# Nanobody substitutions against a DNA repair methyltransferase

The target is methylated-DNA--[protein]-cysteine S-methyltransferase from Candidatus Aerophobetes.

Target sequence: MHDFLKLKLSPYWIGAVSEKGKLVKISVCYSQKDLYRSLGAALKEQTGSSSFLKRLKQDLLSYWQGERVDFTNYSLKLDRYSSFQRKVWRLTQEIPYGEVRSYKWIAKRLGSKGYRAVGQVLAHNPFPLIIPCHRVIREDKSLGGFSAGIEIKRKLLRKERINLACLYE

Starting nanobody, numbered sequentially rather than by an antibody scheme: QVQLQESGGGLVQAGGSLRLSCAASGFTFIIISMGWYRQAPGKEREFVAAINTKGKADYADSVKGRFTISRDNAKNTVYLQMNSLKPEDTAVYYCAAFGEEKDIFKVYWGQGTQVTVSS

Co-folded model of the target and the binder:
């Protein structure tokens, strides 16, 4: 049985789906319509009543107000994802709040895997914020991709007090 | 040990000017940009201005036209010229350096310097 959270964090919307205390998916979107497209129409009947999602809601609110929040304590439903995807995401979770790493940094720690493959995994991250792919940028200090779009990535980095105006030249 | 040393804060009357300085020392990383944040009591720390090694600057909307950021790359020093100061500019001003070491990018903070603008 799935439990649903829908939350407005202006100017964006965040939705989460959980099953028996594990996150199934999180989406960050510009509109409720886009959330329903990403997470399913059942989100319209949001209950958000589980202690698991109540905790997530409070953590998201705190994060949006500029507080440091540790999202690494949330259980994720990872059974449908490959070993390579899980390794990329685990390394990404090691990146502290207020820091960034390059795609090259992740690829090096995985051995000889191609840098393009790392980028694809991070661009399709089903757990933004929890797996902080917004903290991964290109070697030339350009932002690269993000599952929820580049403007949302910029906003998340600014929330973590990283000045984006000087990251790319 | 990385150190960011701010100076130039103080008390000034509304309409006045101050010049802040911040020198970076003791670092083993490449400084990509330097800048200033400020924090008024009860508020979150907010961006003021930043400048990269090629002189590209960015400013918060609230300070555009009044504040000018500059840097001396040889000294790893950033300056903030603050003109037409308002009581709303009263805050602790923090120097920040954004640096890279082995593909790790971090923000380093100074201790802060108080700026108080009286009416």
């Amino acid at each position: 049985m799935h439990d649903f959270l829908k939350l407005k964090l202006s100017p964006y919307w965040i939705g989460a789906v959980s099953e028996k205390g594990k996150l199934v998916k999180i989406s960050v979107c510009y509109s409720q319509k886009d959330l329903y497209r990403s997470l399913g129409a059942a989100l319209k009947e949001q209950t958000g009543s589980s202690s698991f999602l109540k905790r997530l809601k409070q953590d998201l609110l705190s994060y949006w107000q500029g507080e440091r929040v540790d999202f690494t304590n949330y259980s994720l439903k990872l059974d449908r994802y490959s070993s390579f995807q899980r390794k990329v995401w685990r390394l990404t979770q090691e990146i502290p709040y207020g820091e960034v790493r390059s795609y090259k940094w992740i690829a090096k720690r995985l051995g000889s895997k191609g840098y393009r493959a790392v980028g694809q995994v991070l661009a399709h991250n089903p757990f933004p914020l929890i797996i902080p792919c917004h903290r991964v940028i290109r070697e030339d200090k350009s932002l690269g991709g993000f599952s929820a779009g580049i403007e949302i990535k910029r906003k998340l980095l600014r929330k973590e007090r990283i000045n984006l105006a000087c990251l790319y030249e | 040990q990385v150190q960011l040393q701010e100076s130039g804060g103080g008390l000034v009357q509304a309409g006045g000017s101050l010049r802040l300085s911040c020198a970076a020392s003791g670092f083993t990383f490449i400084i990509i940009s330097m800048g200033w944040y400020r924090q008024a009591p009860g508020k979150e720390r907010e961006f003021v201005a930043a400048i990269n090694t090629k002189g590209k600057a960015d400013y918060a909307d609230s300070v555009k036209g009044r504040f000018t950021i500059s840097r001396d790359n040889a000294k790893n020093t950033v300056y903030l010229q603050m003109n037409s100061l308002k009581p709303e500019d009263t805050a602790v001003y923090y120097c920040a350096a954004f640096g890279e070491e082995k593909d790790i990018f971090k923000v380093y903070w100074g201790q802060g310097t108080q700026v108080t603008v009286s009416s």

Every structure and change in binding described here is computed, not measured.

## The CDR2 and CDR3 loops

Q: What does A50H+K56L, in the nanobody's CDR2, do to the starting design?

A: The pair is predicted to be very harmful, so the starting design remains the parent, the best design so far. Binder A50 rests against target N163, while binder K56 only grazes target A165 and Y168. The mutant cannot be placed reliably on the target. Histidine may be too large for the space alanine fills, but neither substitution can be blamed alone.

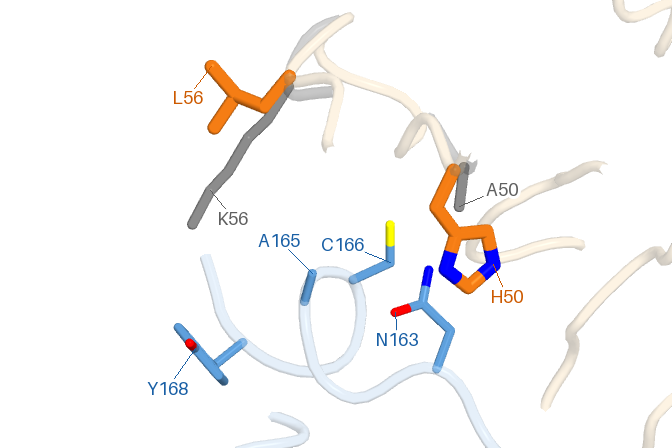
A50H+K56L laid onto the parent's pose, with old side chains in gray, new ones in orange, and target N163, A165, C166 and Y168 in blue. The close-ups each come from a single predicted structure, whose polar contacts are dashed; the text counts only contacts that most of the models share.

Q: How does F105Y+V107T, in CDR3, fare?

A: Predicted affinity rises, and this mutant becomes the parent. Y105 keeps phenylalanine's backbone hydrogen bond with target V100 and its packing against V100, R101 and K141, and also reaches target I137. V107 merely brushes target G98, R161 and I162, whereas T107 hydrogen-bonds to the R161 backbone. Each substitution adds a hydroxyl group while largely preserving shape. Together they seem to outweigh the loss of a salt bridge between binder E100 and target K141.

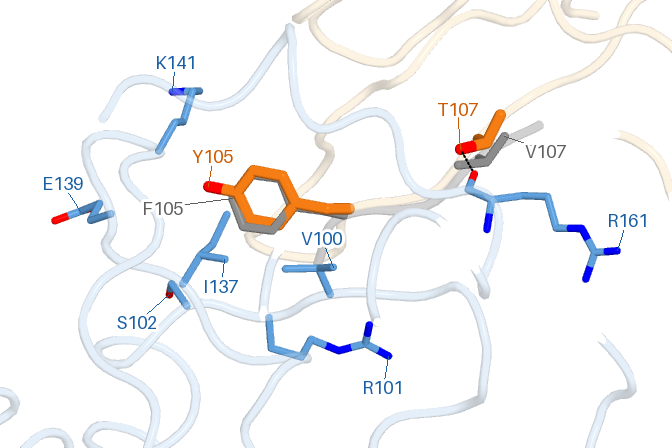
F105Y+V107T with target V100, R101, I137, K141 and R161.

Q: Does A57T, in CDR2, make a difference?

A: It is predicted to be harmless but brings no gain, and the parent is kept. Neither residue makes a lasting contact with the target, which probably explains why the larger, polar threonine matters so little.

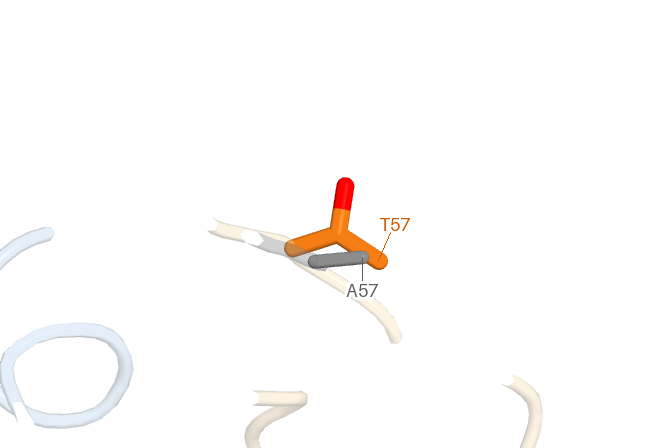
A57T, with no target residue near enough to draw.

## CDR3 beside target R101 and W105

Q: What happens with D103I?

A: The modelled interaction gets weaker. Binder D103 lies against target W105 and near the like charge of target E139. Isoleucine keeps the W105 contact and removes that possible repulsion, so the contacts do not explain the decline.

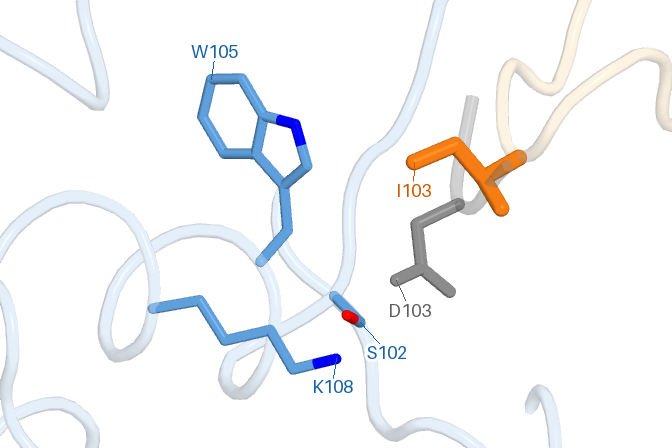
D103I with target S102, W105 and K108.

Q: What about I104F, one position along?

A: This mutant scores far below the parent. Binder I104 sits against target R101, and with phenylalanine the model finds no dependable arrangement of the complex. Arginine has a hydrocarbon stem that can support an aliphatic side chain, and a broad, rigid ring may fit there poorly.

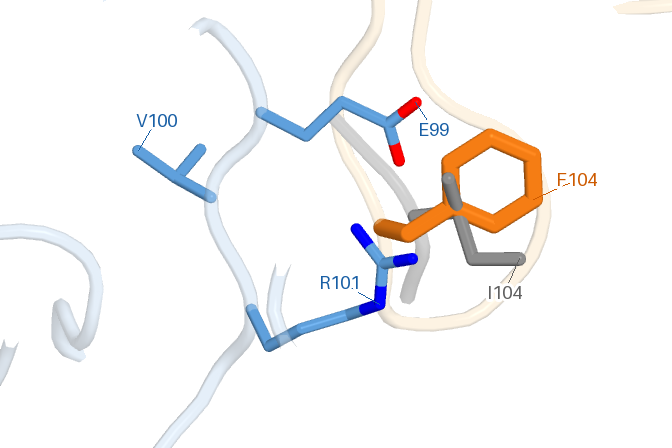
I104F with target E99, V100 and R101.

Q: How does an acidic side chain, I104E, do at the same position?

A: Predicted affinity falls. Glutamate could in principle pair with target R101, but the mutant's placement is too uncertain to show any such salt bridge. Isoleucine's nonpolar packing may be worth more than an opposite charge.

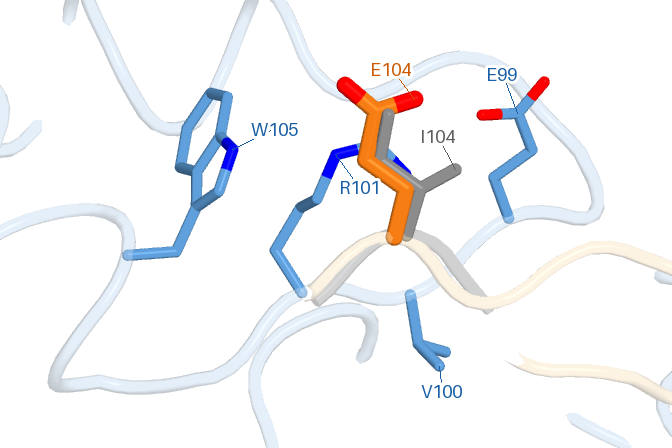
I104E with target E99, V100, R101 and W105.

Q: And the shorter acid, I104D?

A: By the model, this mutant is much less likely to bind, and it too lacks a reliable binding geometry. Since a ring and both acids all trail I104, the site beside target R101 appears to favor isoleucine's shape as well as its nonpolar character. The parent keeps D103 and I104.

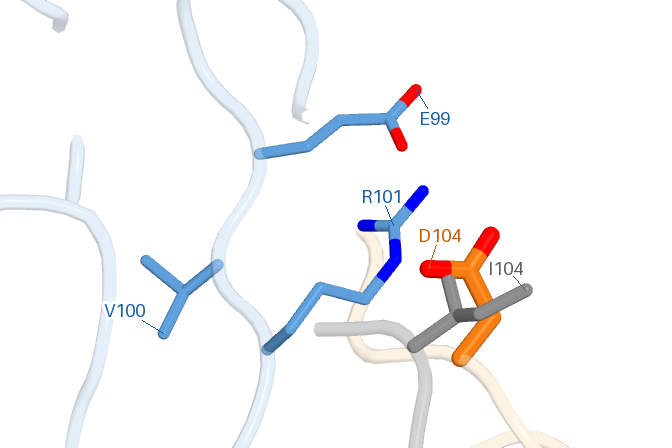
I104D laid onto the parent's pose, with target E99, V100 and R101.

Q: What comes of reversing a CDR3 charge with K102D?

A: The substitution is predicted to be helpful and is carried forward. Both lysine and aspartate only skim target W105, but elsewhere binder K106 gains a salt bridge with target E99. The benefit may therefore be indirect, through the loop's shape or a better charge match with a target region that includes K104 and K108.

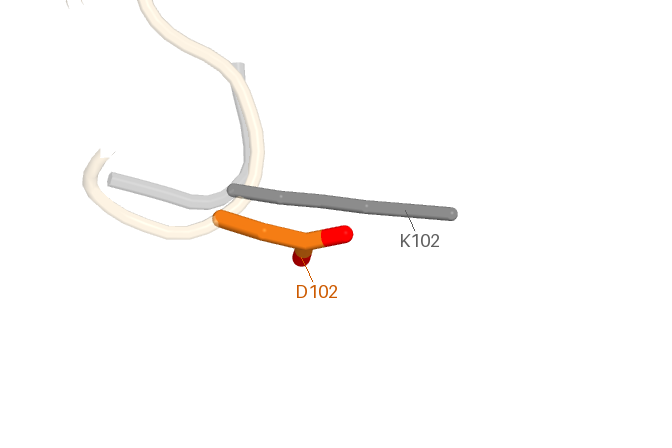
K102D, with no target residue within drawing range.

## CDR1 and CDR3 around target K141

Q: Does I32L, in CDR1, matter?

A: Yes, the modelled interaction gets stronger, and L32 joins the parent. Isoleucine and leucine both nestle against target K141 and L167, so no new partner accounts for the gain. Leucine branches farther from the backbone and may fit those side chains more comfortably.

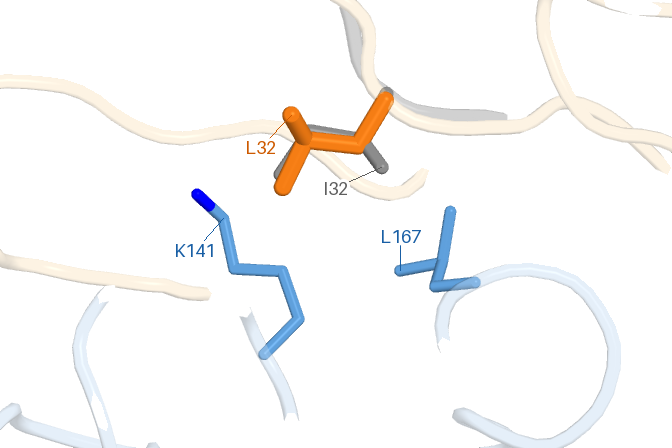
I32L with target K141 and L167.

Q: How does D103I behave now that the parent carries D102 and L32?

A: Here it is predicted to be very harmful. Either residue at binder position 103 leans on target W105, so the contacts again offer no explanation. Aspartate might support the loop's conformation or suit the nearby basic surface in a way isoleucine cannot.

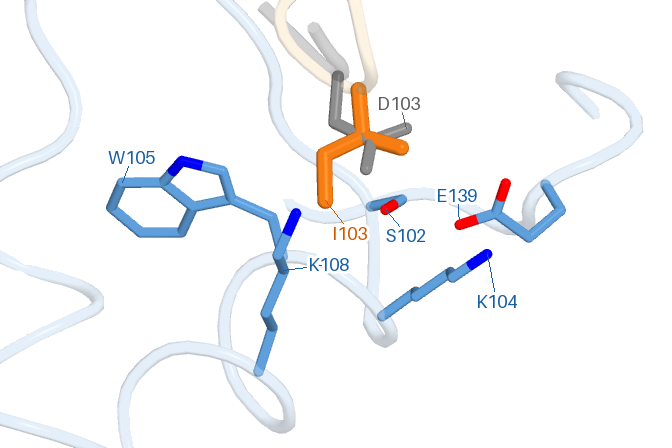
D103I with target S102, K104, W105, K108 and E139.

Q: What is the effect of Y105N in CDR3?

A: Predicted affinity falls steeply. Asparagine retains the backbone hydrogen bond and packing with target V100 but loses tyrosine's contacts with target R101 and K141, suggesting that a large ring is needed to span them.

Other contacts shift too. Binder L32 leaves target L167, binder F47 leaves target N163, and binder N52 moves its hydrogen bond from the backbone of target C166 to that of A165. Binder S33 and F98 pick up contacts with C166, apparently too little to compensate.

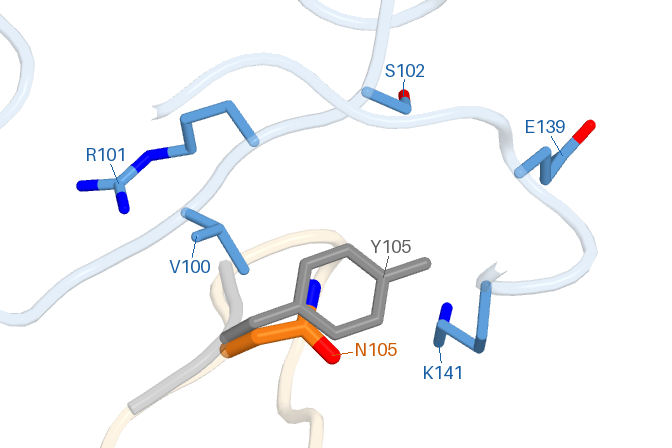
Y105N with target V100, R101, S102, E139 and K141.

Q: What if CDR1 and CDR3 change together, in L32P+I104E?

A: The mutant scores far below the parent. Binder L32 normally contacts target K141 and L167, and binder I104 contacts target R101, but the mutant yields no trustworthy complex. Proline may distort CDR1, and I104E is already unfavorable alone in an earlier parent. Their shares of this loss cannot be separated.

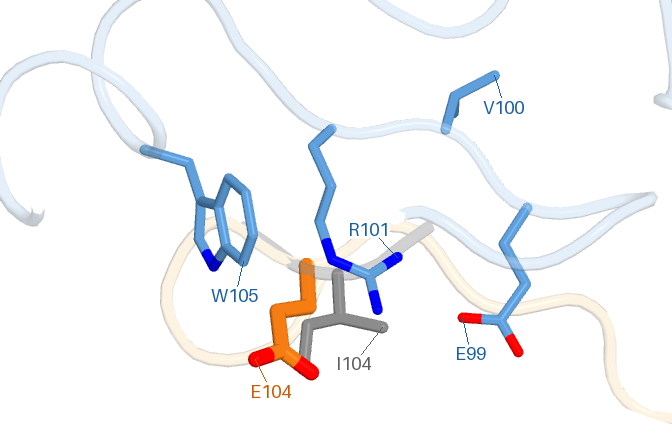
The I104E substitution of L32P+I104E, with target E99, V100, R101 and W105.

## The target's C-terminal end and the edge of CDR3

Q: How does K56H, in CDR2, compare with the parent?

A: It scores about level, so K56 stays. Lysine lies against target C166, whereas histidine scarcely reaches it, and binder T107 loses its hydrogen bond to the target R161 backbone. Neither contact seems decisive in this setting.

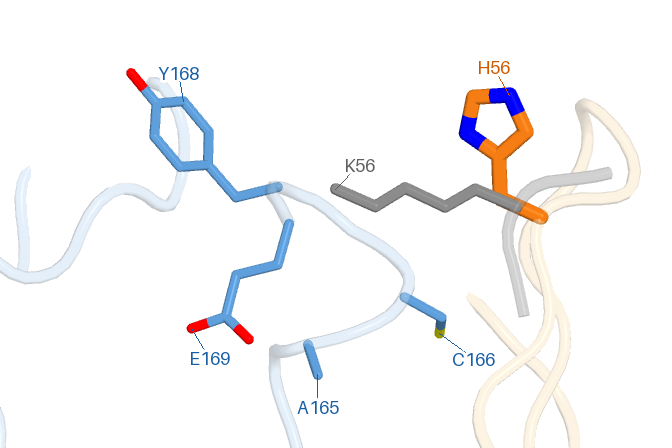
K56H with target A165, C166, Y168 and E169.

Q: What does N52W do in the same loop?

A: The modelled interaction gets much weaker. Binder N52 fits against target C166 and hydrogen-bonds to its backbone. Tryptophan instead bonds to the backbone of target N163 and spreads over N163, L164, A165 and Y168.

Binder S33, Y37 and F98 also gain contacts with target N163, while binder F47 loses its own. Binder L32 parts from target L167, and Y37 gives up its hydrogen bond to the target R161 backbone. The bulky ring seems to push the interface into a less favorable arrangement despite its new contacts.

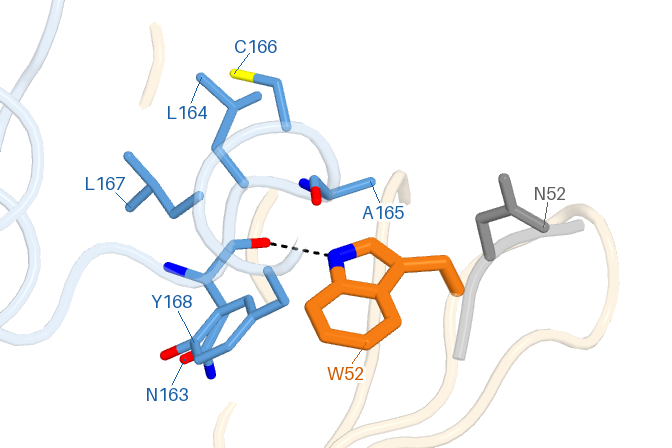
N52W with target residues N163 through Y168.

Q: What about a smaller ring, N52F?

A: This is also predicted to be harmful, though less so. Phenylalanine covers target N163, L164, A165 and Y168, but its side chain cannot replace the hydrogen bond to target C166. Binder S33 and Y37 again bond to N163, and binder L32, Y37 and F47 lose the same contacts as with tryptophan, suggesting a similar displacement.

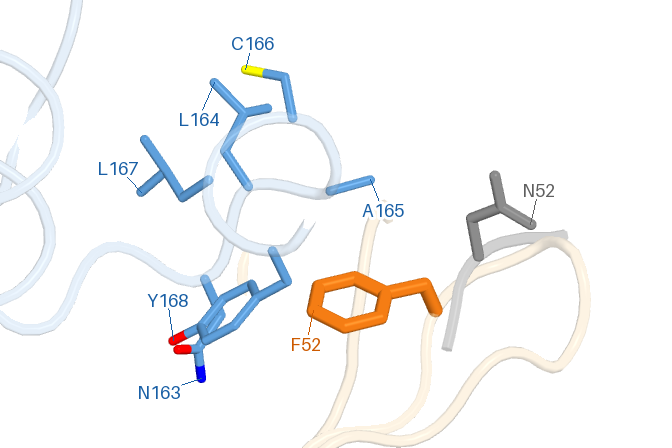
N52F with target residues N163 through Y168.

Q: Back in CDR3, what follows from D102V?

A: The nanobody is far less likely to bind, by the model. Binder D102 has only a glancing contact with target W105 and valine has no persistent one, a difference too small to explain the result. That aspartate outperforms both lysine and valine hints at a role for its negative charge or its backbone preferences.

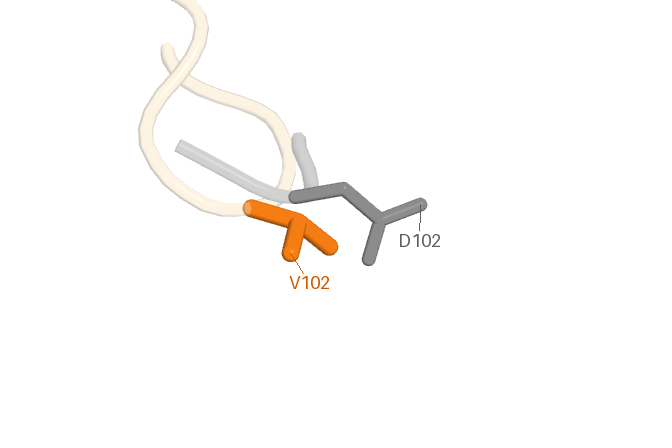
D102V, with no target residue close enough to show.

Q: How does N52Y, a ring with a hydroxyl group, do in CDR2?

A: Predicted affinity falls sharply. Tyrosine trades asparagine's hold on target C166 for packing against target N163 and A165. Binder S33 and F98 gain contacts with N163, and binder D103 bonds to target S102, but binder L32, F47 and K56 lose target L167, N163 and C166, respectively. All three aromatic substitutions suggest that this position suits a compact hydrogen-bonding side chain.

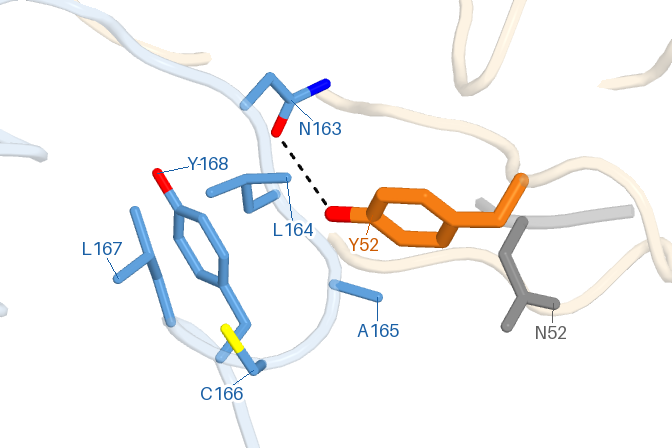
N52Y with target residues N163 through Y168.

Q: What is the result of L32N+D58E, spanning CDR1 and CDR2?

A: The pair is predicted to be very harmful, and the parent stands. Where L32 fits against target K141 and L167, the polar N32 only brushes target K141 and C166. Binder D58 hydrogen-bonds to target N163 and contacts A165, while the longer E58 forms a salt bridge with target R158 instead.

Binder F98 gains target V100, but the hydrogen bond from binder N52 and the packing from binder K56 to target C166 both disappear. Lost nonpolar packing and a shifted CDR2 could each contribute, since neither substitution is tested alone.

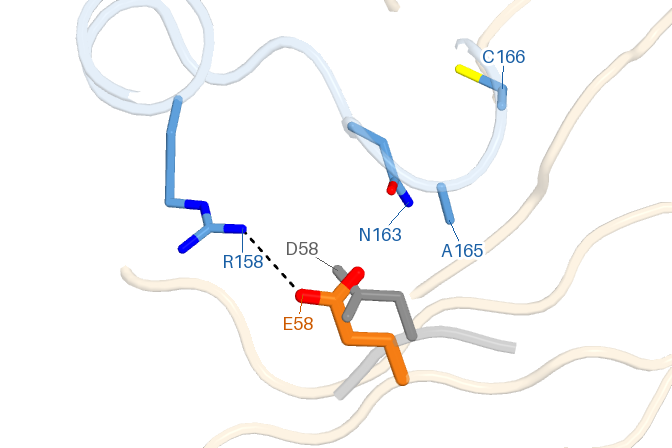
The D58E substitution of L32N+D58E, with target R158, N163, A165 and C166.

## The whole interface

The best design of the series carries I32L+K102D+F105Y+V107T. It scores far above the starting design, and its interface is predicted with confidence.

Its sequence: QVQLQESGGGLVQAGGSLRLSCAASGFTFIILSMGWYRQAPGKEREFVAAINTKGKADYADSVKGRFTISRDNAKNTVYLQMNSLKPEDTAVYYCAAFGEEDDIYKTYWGQGTQVTVSS

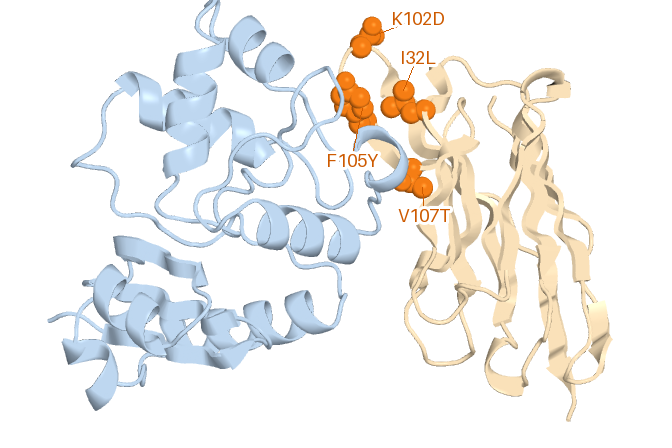
The final complex, with the target in pale blue, the binder in pale orange, and side chains that differ from the start as orange spheres.

In CDR3, the predictions favor an aromatic residue at binder position 105, pairing backbones with target V100 and spanning R101 and K141. Tyrosine there, together with T107, ranks best. They also favor isoleucine at 104 against target R101, and aspartate at 102 and 103 despite their modest direct contacts.

Toward the target's C-terminal end, they favor leucine at binder position 32 against target K141 and L167, and a compact asparagine at 52 bonding to the target C166 backbone. The best model also has binder F47 and D58 on target N163, binder F98 on the nonpolar target residues I162, L164 and L167, and framework residues Y37, E44, R45 and W109 around target R161. Binder positions 56 and 57 tolerate histidine and threonine, respectively.

The predictions argue against rings at binder positions 52 and 104, acids at 104, branched nonpolar residues at 102 and 103, and removing the ring at 105. Overall, they favor refining the existing fit over adding contacts that displace those already in place.